Designing a nanobody against TsaE

How can a few protein loops hold on to a surface that is part exposed backbone, part hydrocarbon and part negative charge? Each calls for different chemistry: a strand edge offers hydrogen bonds, nonpolar side chains favor being covered, and carboxylates need water or a polar partner. This is the problem posed by our site on TsaE, a tRNA threonylcarbamoyladenosine biosynthesis protein from a Chlamydiota bacterium.

The target sequence is: MIMKSYELNSVEETLSFGQDLAKQLPEGSILCFEGDLASGKTTMIKGIVSGMMDYPQDQVNSPTFVYLNIYEGDRIVYHFDLYRLEDPDEFLAMGFDELLDEGGVTCCIEWPERMAPYLPKPYIKVKLEHLGENRRLVTVLECGHEKI

The binder is a nanobody (VHH) of 125 residues, starting as: QVQLVESGGGSVQAGGSLRLSCAASGRTIKFLLAAWFRQAPGKERENVAVISLLNGKTYYAESVKGRFTISRDNAKNTVYLQMNSLKPEDTAVYYCAATQAVPIEPTLLENYNYWGQGTQVTVSS

Modelled complex:
């Protein structure tokens, strides 16, 4: 509903932002992350997971060879990294749409444009931009409403 | 706490069949892939078969294709390996493995972080 932009000046601030965001998320939120490689998307997802549950932080990763990780503790987070997804129809063929349709589970999606025809609405967009050195601009926006 | 437990191993003559089972016990967690690996004495652990627990798609190592079938029973939270037309070279310890990830290369053992203790399969000529 409300667009908010924040400047983050370190990895620690990115983690803390993710932790605070997790406290504000409605149950079953779909978060779509925009940003270039090394923009801090996975670091923010680490923060979100740590804000929701006690989970080993060194196991929250986005290696380029994984489409989907589930982080499961007292809560569950689905973490999609679609960087290598070449055909959006493969998202359906792998059965990933069933996970999004479950509801009640927070989903973090990196490279959401790779699944564009199937991106559920509404979702929360988290955009990360480089501002130089360790500085980032994060913008959080609720998206996915139909035009009248 | 989650434990994978294999069963169904044993000794059989060449040409025979065995069915391995892998059950998850303890706290229920959501697995996305299950696999069988095997390790013969003095060799590296190798993938035998993979099944997606989301959509049931399967992969088989070339050495077992057409002879082995991986399957699942989601109601029992159990994965099976039906091994037919067994050969002496199939002799190994067979391990069940699972993961909460969908890797791009699902046959690599480093992509699995839940493992059973293994069950011995011995095929005599």
């Amino acid at each position: 509903m409300i667009m908010k932009s924040y400047e983050l000046n370190s990895v620690e601030e990115t983690l803390s932002f993710g932790q605070d965001l997790a406290k504000q998320l409605p149950e079953g939120s779909i978060l779509c992350f925009e940003g270039d490689l090394a923009s801090g998307k996975t670091t923010m997802i680490k923060g979100i997971v740590s804000g929701m549950m006690d989970y080993p932080q060194d196991q929250v990763n986005s290696p380029t060879f994984v489409y989907l990780n589930i982080y499961e503790g007292d809560r569950i987070v689905y973490h999609f990294d679609l960087y290598r997804l070449e055909d959006p129809d493969e998202f359906l063929a792998m059965g990933f749409d069933e996970l999004l349709d479950e509801g009640g589970v927070t989903c973090c999606i990196e490279w959401p444009e790779r699944m564009a025809p199937y991106l559920p609405k509404p979702y929360i967009k988290v955009k990360l931009e480089h501002l130089g050195e360790n500085r980032r601009l994060v913008t959080v926006l609720e998206c996915g409403h139909e035009k009248i | 706490q989650v434990q994978l437990v294999e069963s169904g191993g044993g000794s059989v003559q060449a040409g025979g069949s065995l069915r391995l089972s892998c059950a998850a016990s303890g706290r229920t967690i959501k697995f996305l892939l299950a696999a069988w690996f095997r390790q013969a004495p003095g060799k590296e652990r190798e993938n035998v078969a993979v099944i997606s627990l989301l959509n049931g798609k399967t992969y088989y190592a070339e050495s077992v294709k057409g002879r082995f079938t991986i399957s699942r029973d989601n109601a029992k939270n159990t994965v099976y390996l039906q091994m037919n037309s067994l050969k002496p070279e199939d002799t190994a310890v067979y391990y069940c493995a699972a993961t909460q990830a969908v890797p791009i290369e699902p046959t690599l053992l480093e992509n699995y972080n839940y493992w059973g203790q293994g069950t011995q399969v011995t095929v005599s000529s």

Residues are numbered sequentially along each chain, without an antibody numbering scheme. Every structure and effect on binding here is a computed estimate, and none has been measured.

At the start, the binder's CDR3 runs along the target from F65 to I70, pairing backbone to backbone. CDR1 lies by the target's L68, I70, E72 and E102, while CDR2 meets the helical stretch containing A93, F96 and L99. Each candidate is made from, and compared with, the best design so far, which we call the current lead.

1. Applied to the starting design, I104W is predicted to be roughly binding-neutral. In CDR3, I104 makes a backbone hydrogen bond with the target's F65 and rests against F65, Y67 and R84. Tryptophan keeps all of this, adding contact with V66 and a hydrogen bond to its backbone. Extra contacts evidently need not bring a gain, and the lead keeps isoleucine.

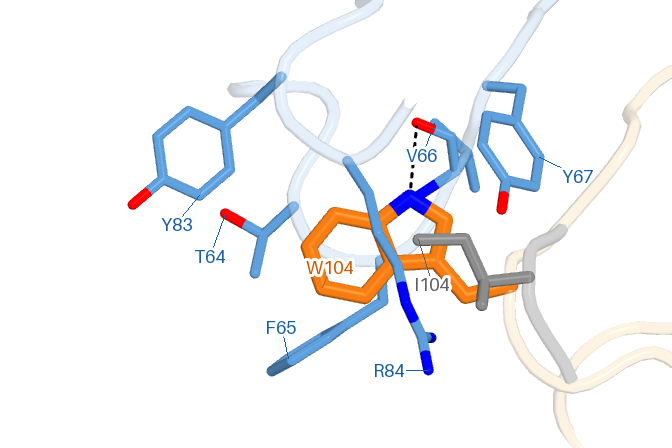
I104W beside the target's F65, V66, Y67 and R84, with the old side chain in gray, the new one in orange and target residues in blue. Dashes in these pictures mark polar contacts in a single prediction; only those that persist from model to model count as bonds in the text.

2. It would seem that N55S leaves predicted affinity higher. The CDR2 asparagine hydrogen-bonds to the backbone of the target's A93. Serine gives up that bond and settles against M94, while the binder's neighboring L54 gains contact with G95. A shorter side chain may let the loop sit more comfortably against the helix. N55S is carried forward.

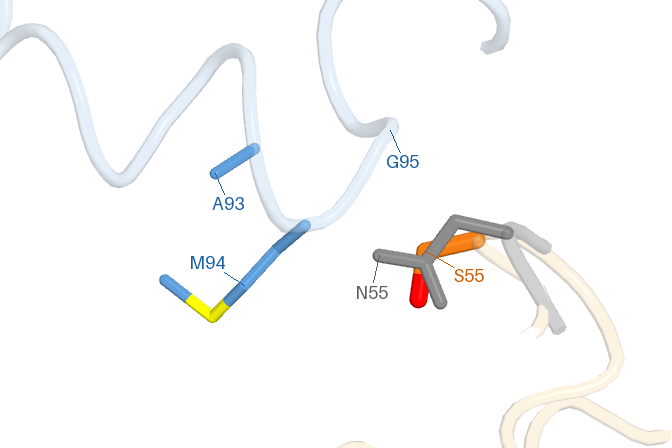
N55S with the target's A93, M94 and G95.

3. The L54P variant is expected to bind far less strongly than the current lead. L54 in CDR2 lies against the target's G95, F96 and L99, a nonpolar patch well suited to leucine. With proline, the model cannot place the binder reliably, so there are no new contacts to read. Proline has less reach and restricts the backbone, and either could be responsible.

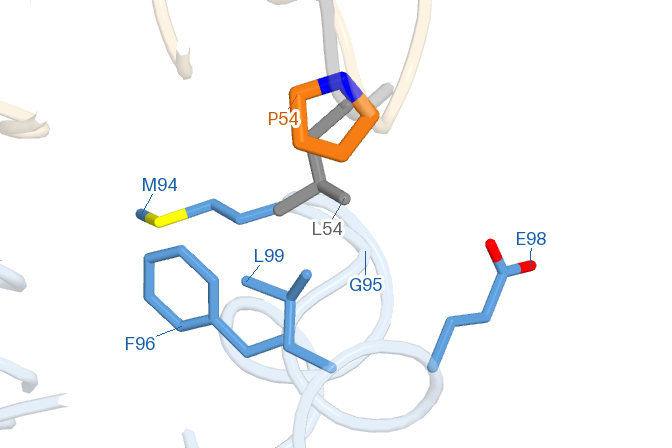
L54P with the target's G95, F96 and L99.

4. Applied to the current lead, I104V makes little difference to predicted binding. Valine is one carbon smaller than isoleucine, yet it preserves the backbone bond to the target's F65 and the contacts with F65, Y67 and R84. Together with the tryptophan result, this suggests a position tolerant of size. I104 stays.

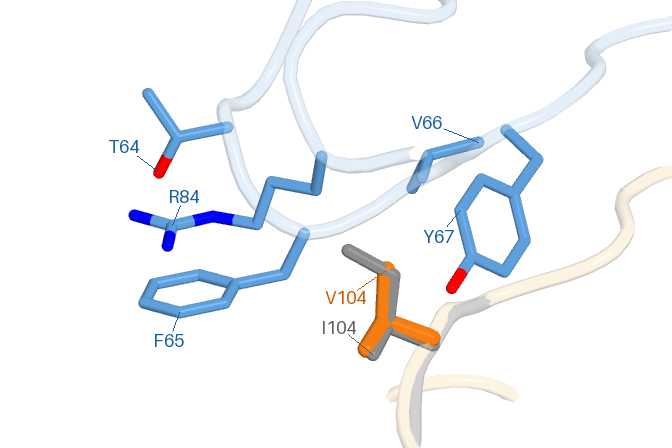
I104V with the target's F65, Y67 and R84.

5. I29K appears to raise the computed affinity. In CDR1, I29 leans against the target's E72, whereas lysine only grazes it. A positive charge near an acidic surface is an attractive explanation, but no salt bridge appears, and the contacts do not account for the gain. I29K joins N55S in the lead.

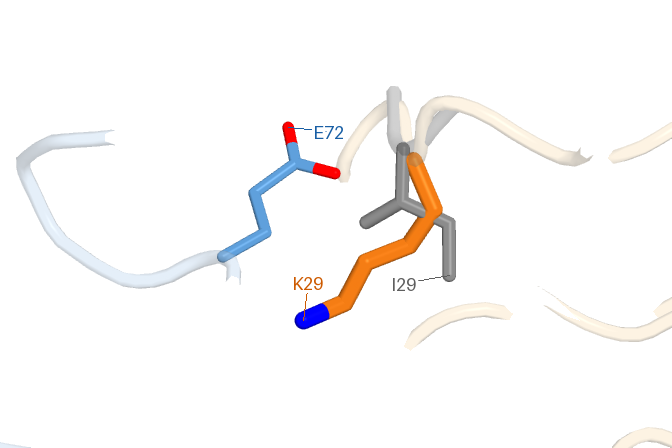
I29K with the target's E72.

6. The V102T variant is predicted to bind less strongly than the current lead. V102 in CDR3 pairs its backbone with the target's Y67 and L68, and its side chain touches L68 and F96. Threonine keeps the pairing and the F96 contact but loses the side-chain contact with L68, while the binder's K29 gains a hydrogen bond to the backbone of E72. Because the two side chains are similar in shape, the likely cost is a hydroxyl replacing a methyl in nonpolar surroundings. Valine is retained.

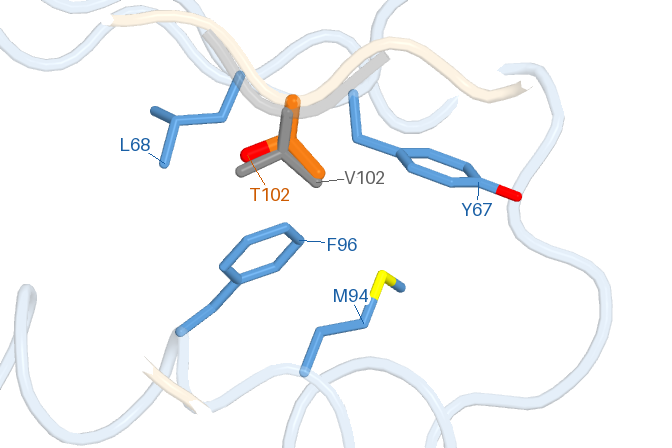
V102T with the target's Y67, L68 and F96.

7. Applied to the current lead, S55V is about neutral for modelled binding. Valine meets the target's M94 just as serine does, although the binder's L54 loses contact with G95. Neither the serine hydroxyl nor that G95 contact therefore seems essential. What serine and valine share is a shorter reach than asparagine and contact with M94. The lead keeps serine.

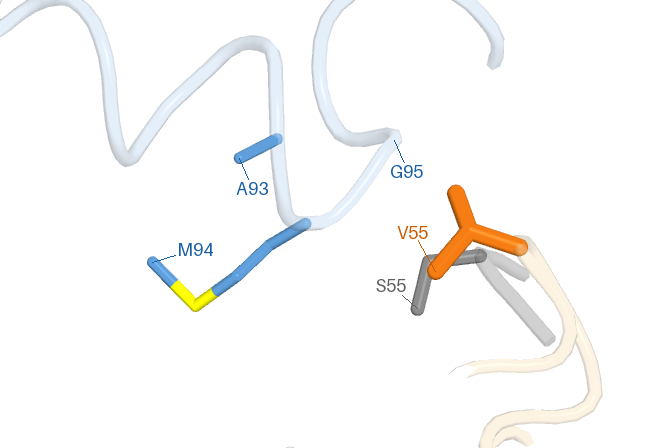
S55V with the target's A93, M94 and G95.

8. It would seem that K29L leaves predicted affinity about where it was. Leucine restores the closer contact with the target's E72 that lysine had given up. Since an uncharged residue does as well as lysine, charge is a poor explanation for candidate 5. Both lack isoleucine's branch next to the backbone, which might matter to the loop, but that is conjecture. K29 remains.

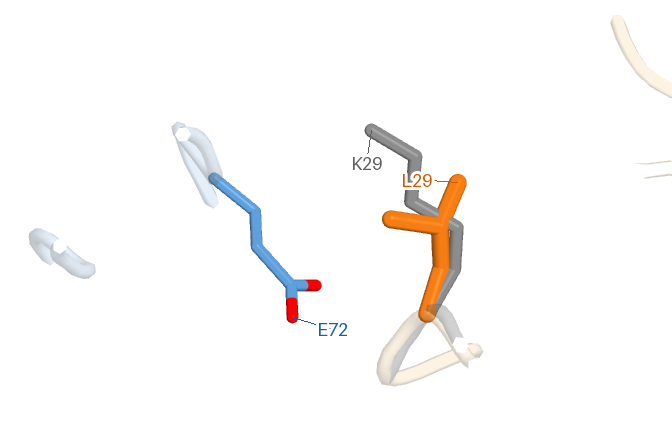
K29L with the target's E72.

9. For K30N, the expectation is weaker binding than the current lead. This CDR1 lysine lies across the target's I70 and Y78 and ends in a salt bridge with E102, while its backbone hydrogen-bonds to E72. Asparagine keeps the backbone bond and adds a hydrogen bond and close contact with E72, but loses I70, Y78 and E102. Lysine probably suits the spot because it offers both a hydrocarbon stem and a charged tip, and it is kept.

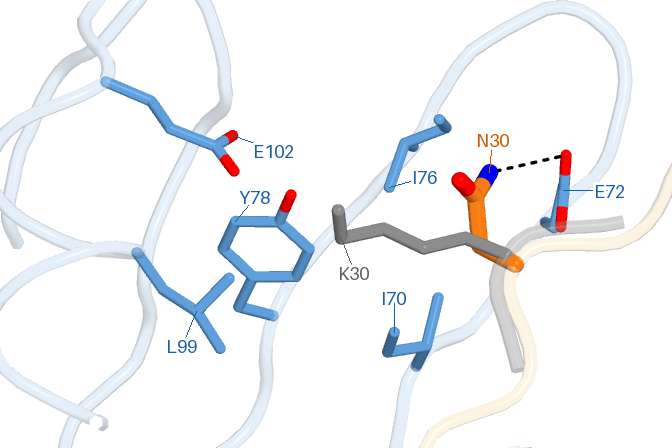
K30N with the target's I70, E72, Y78 and E102.

10. Applied to the current lead, L32F strongly disfavors binding in the prediction. L32 in CDR1 touches the target's L68 and I70, and phenylalanine extends this to Y78 and L99. Nearby, the binder's K30 trades its packing against Y78 for a hydrogen bond to it, and Q100 gains contact with I70. The contacts are richer, but the rearrangement suggests that the ring crowds the interface. The change is dropped.

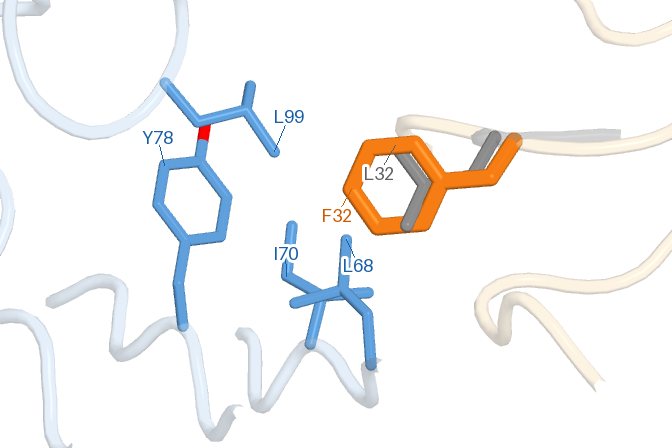
L32F with the target's L68, I70, Y78 and L99.

11. L32A would seem to leave the computed affinity higher. Alanine loses leucine's contact with the target's L68 and only brushes I70, and the binder's L54 again loses G95. Position 32 now shows a trend, with alanine ahead of leucine and phenylalanine far behind. We can infer that space is tight and that a small residue lets the surrounding loops fit better. L32A is carried forward.

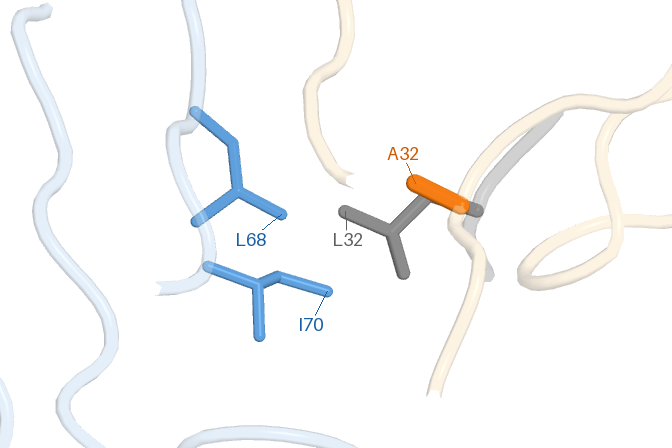
L32A with the target's L68 and I70.

12. I104V, now tested in a lead that also carries I29K and L32A, is predicted to bind about as strongly as that lead. Valine again retains the backbone bond to the target's F65 and the contacts with F65, Y67 and R84. The tolerance at this CDR3 position survives the changes in CDR1, and isoleucine stays.

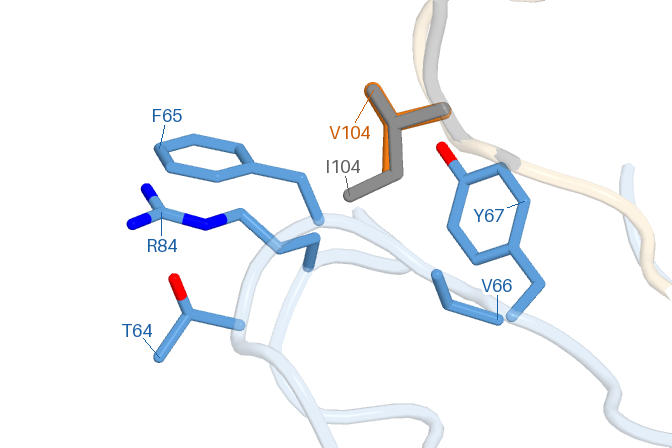
I104V with the target's F65, V66, Y67 and R84.

13. Applied to the current lead, L54R is computed to disfavor binding heavily. Leucine sits against the target's F96 and L99. Arginine loses F96 and makes only glancing contact with M94, E98, L99 and E102, while the binder's K30 loses I70. Despite the nearby glutamates, no salt bridge compensates. Arginine and proline both give up leucine's fit on the nonpolar patch, which probably explains why L54 is worth keeping.

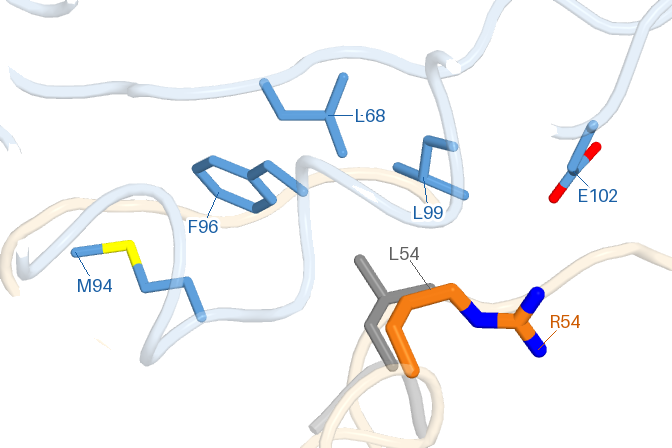
L54R with the target's M94, F96, L99 and E102.

14. P103A appears to leave predicted affinity much as it was. The CDR3 proline only skims the target's F65, V66 and Y67, and alanine skims F65 and V66. The ring seems to contribute little, either by contact or by stiffening the loop. With no gain on offer, the lead keeps proline.

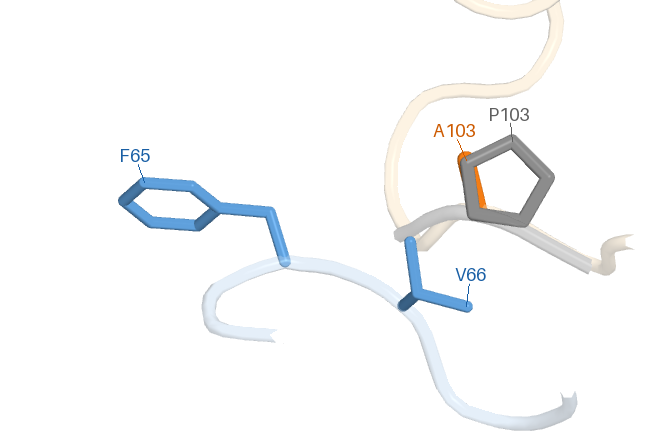
P103A with the target's F65 and V66.

15. The Q100R variant is modelled as binding less strongly than the current lead. Q100 in CDR3 pairs its backbone with the target's I70 and hydrogen-bonds to E72. Arginine preserves the pairing and turns the E72 interaction into a salt bridge. The contacts alone do not explain the loss, though the longer, charged side chain may cost more to order and strip of water than it earns back. Glutamine stays.

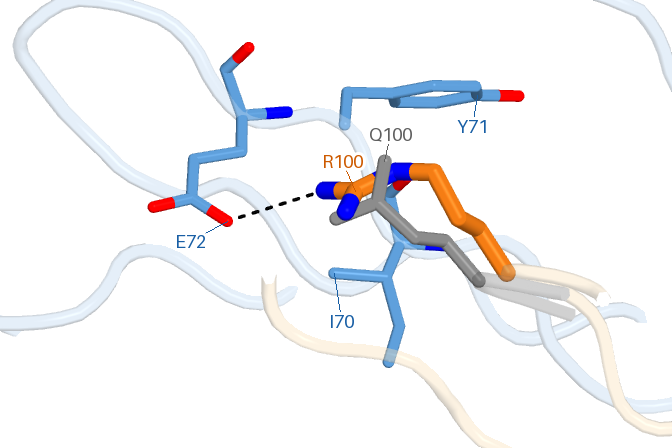
Q100R with the target's I70, Y71 and E72.

The best design overall is I29K+L32A+N55S, which is predicted to bind far better than the start and has a confidently modelled interface. That model also shows a salt bridge from the binder's unchanged K57 to the target's E90.

Its sequence is: QVQLVESGGGSVQAGGSLRLSCAASGRTKKFALAAWFRQAPGKERENVAVISLLSGKTYYAESVKGRFTISRDNAKNTVYLQMNSLKPEDTAVYYCAATQAVPIEPTLLENYNYWGQGTQVTVSS

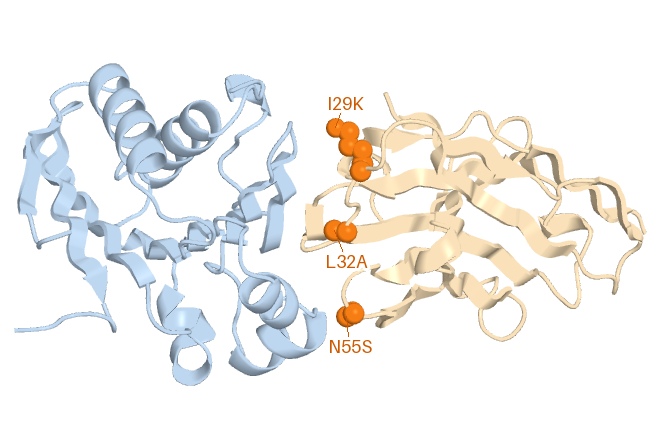
The final complex, with the target in pale blue, the binder in pale orange and the side chains that differ from the start as orange spheres.

What, then, does this target want? The predictions favor a CDR3 that pairs its backbone with the target's F65, Y67, L68 and I70. Along that loop, they favor glutamine at binder position 100, facing E72, and nonpolar valine at 102, against L68 and F96. Outside CDR3, the main supports appear to be leucine at 54, on the target's F96 and L99, and lysine at 30, reaching over I70 and Y78 to E102.

Around these supports, the predictions favor compact residues: alanine at binder position 32, and serine or valine at 55. Lysine and leucine both do better than isoleucine at 29. There is latitude at 103, which accepts proline or alanine, and at 104, which accepts valine, isoleucine or tryptophan. The predictions argue most strongly against an aromatic ring at 32 and proline or arginine at 54, and also against asparagine at 30, arginine at 100 and threonine at 102. On this surface, they seem to reward a good fit more than added contacts or added charge.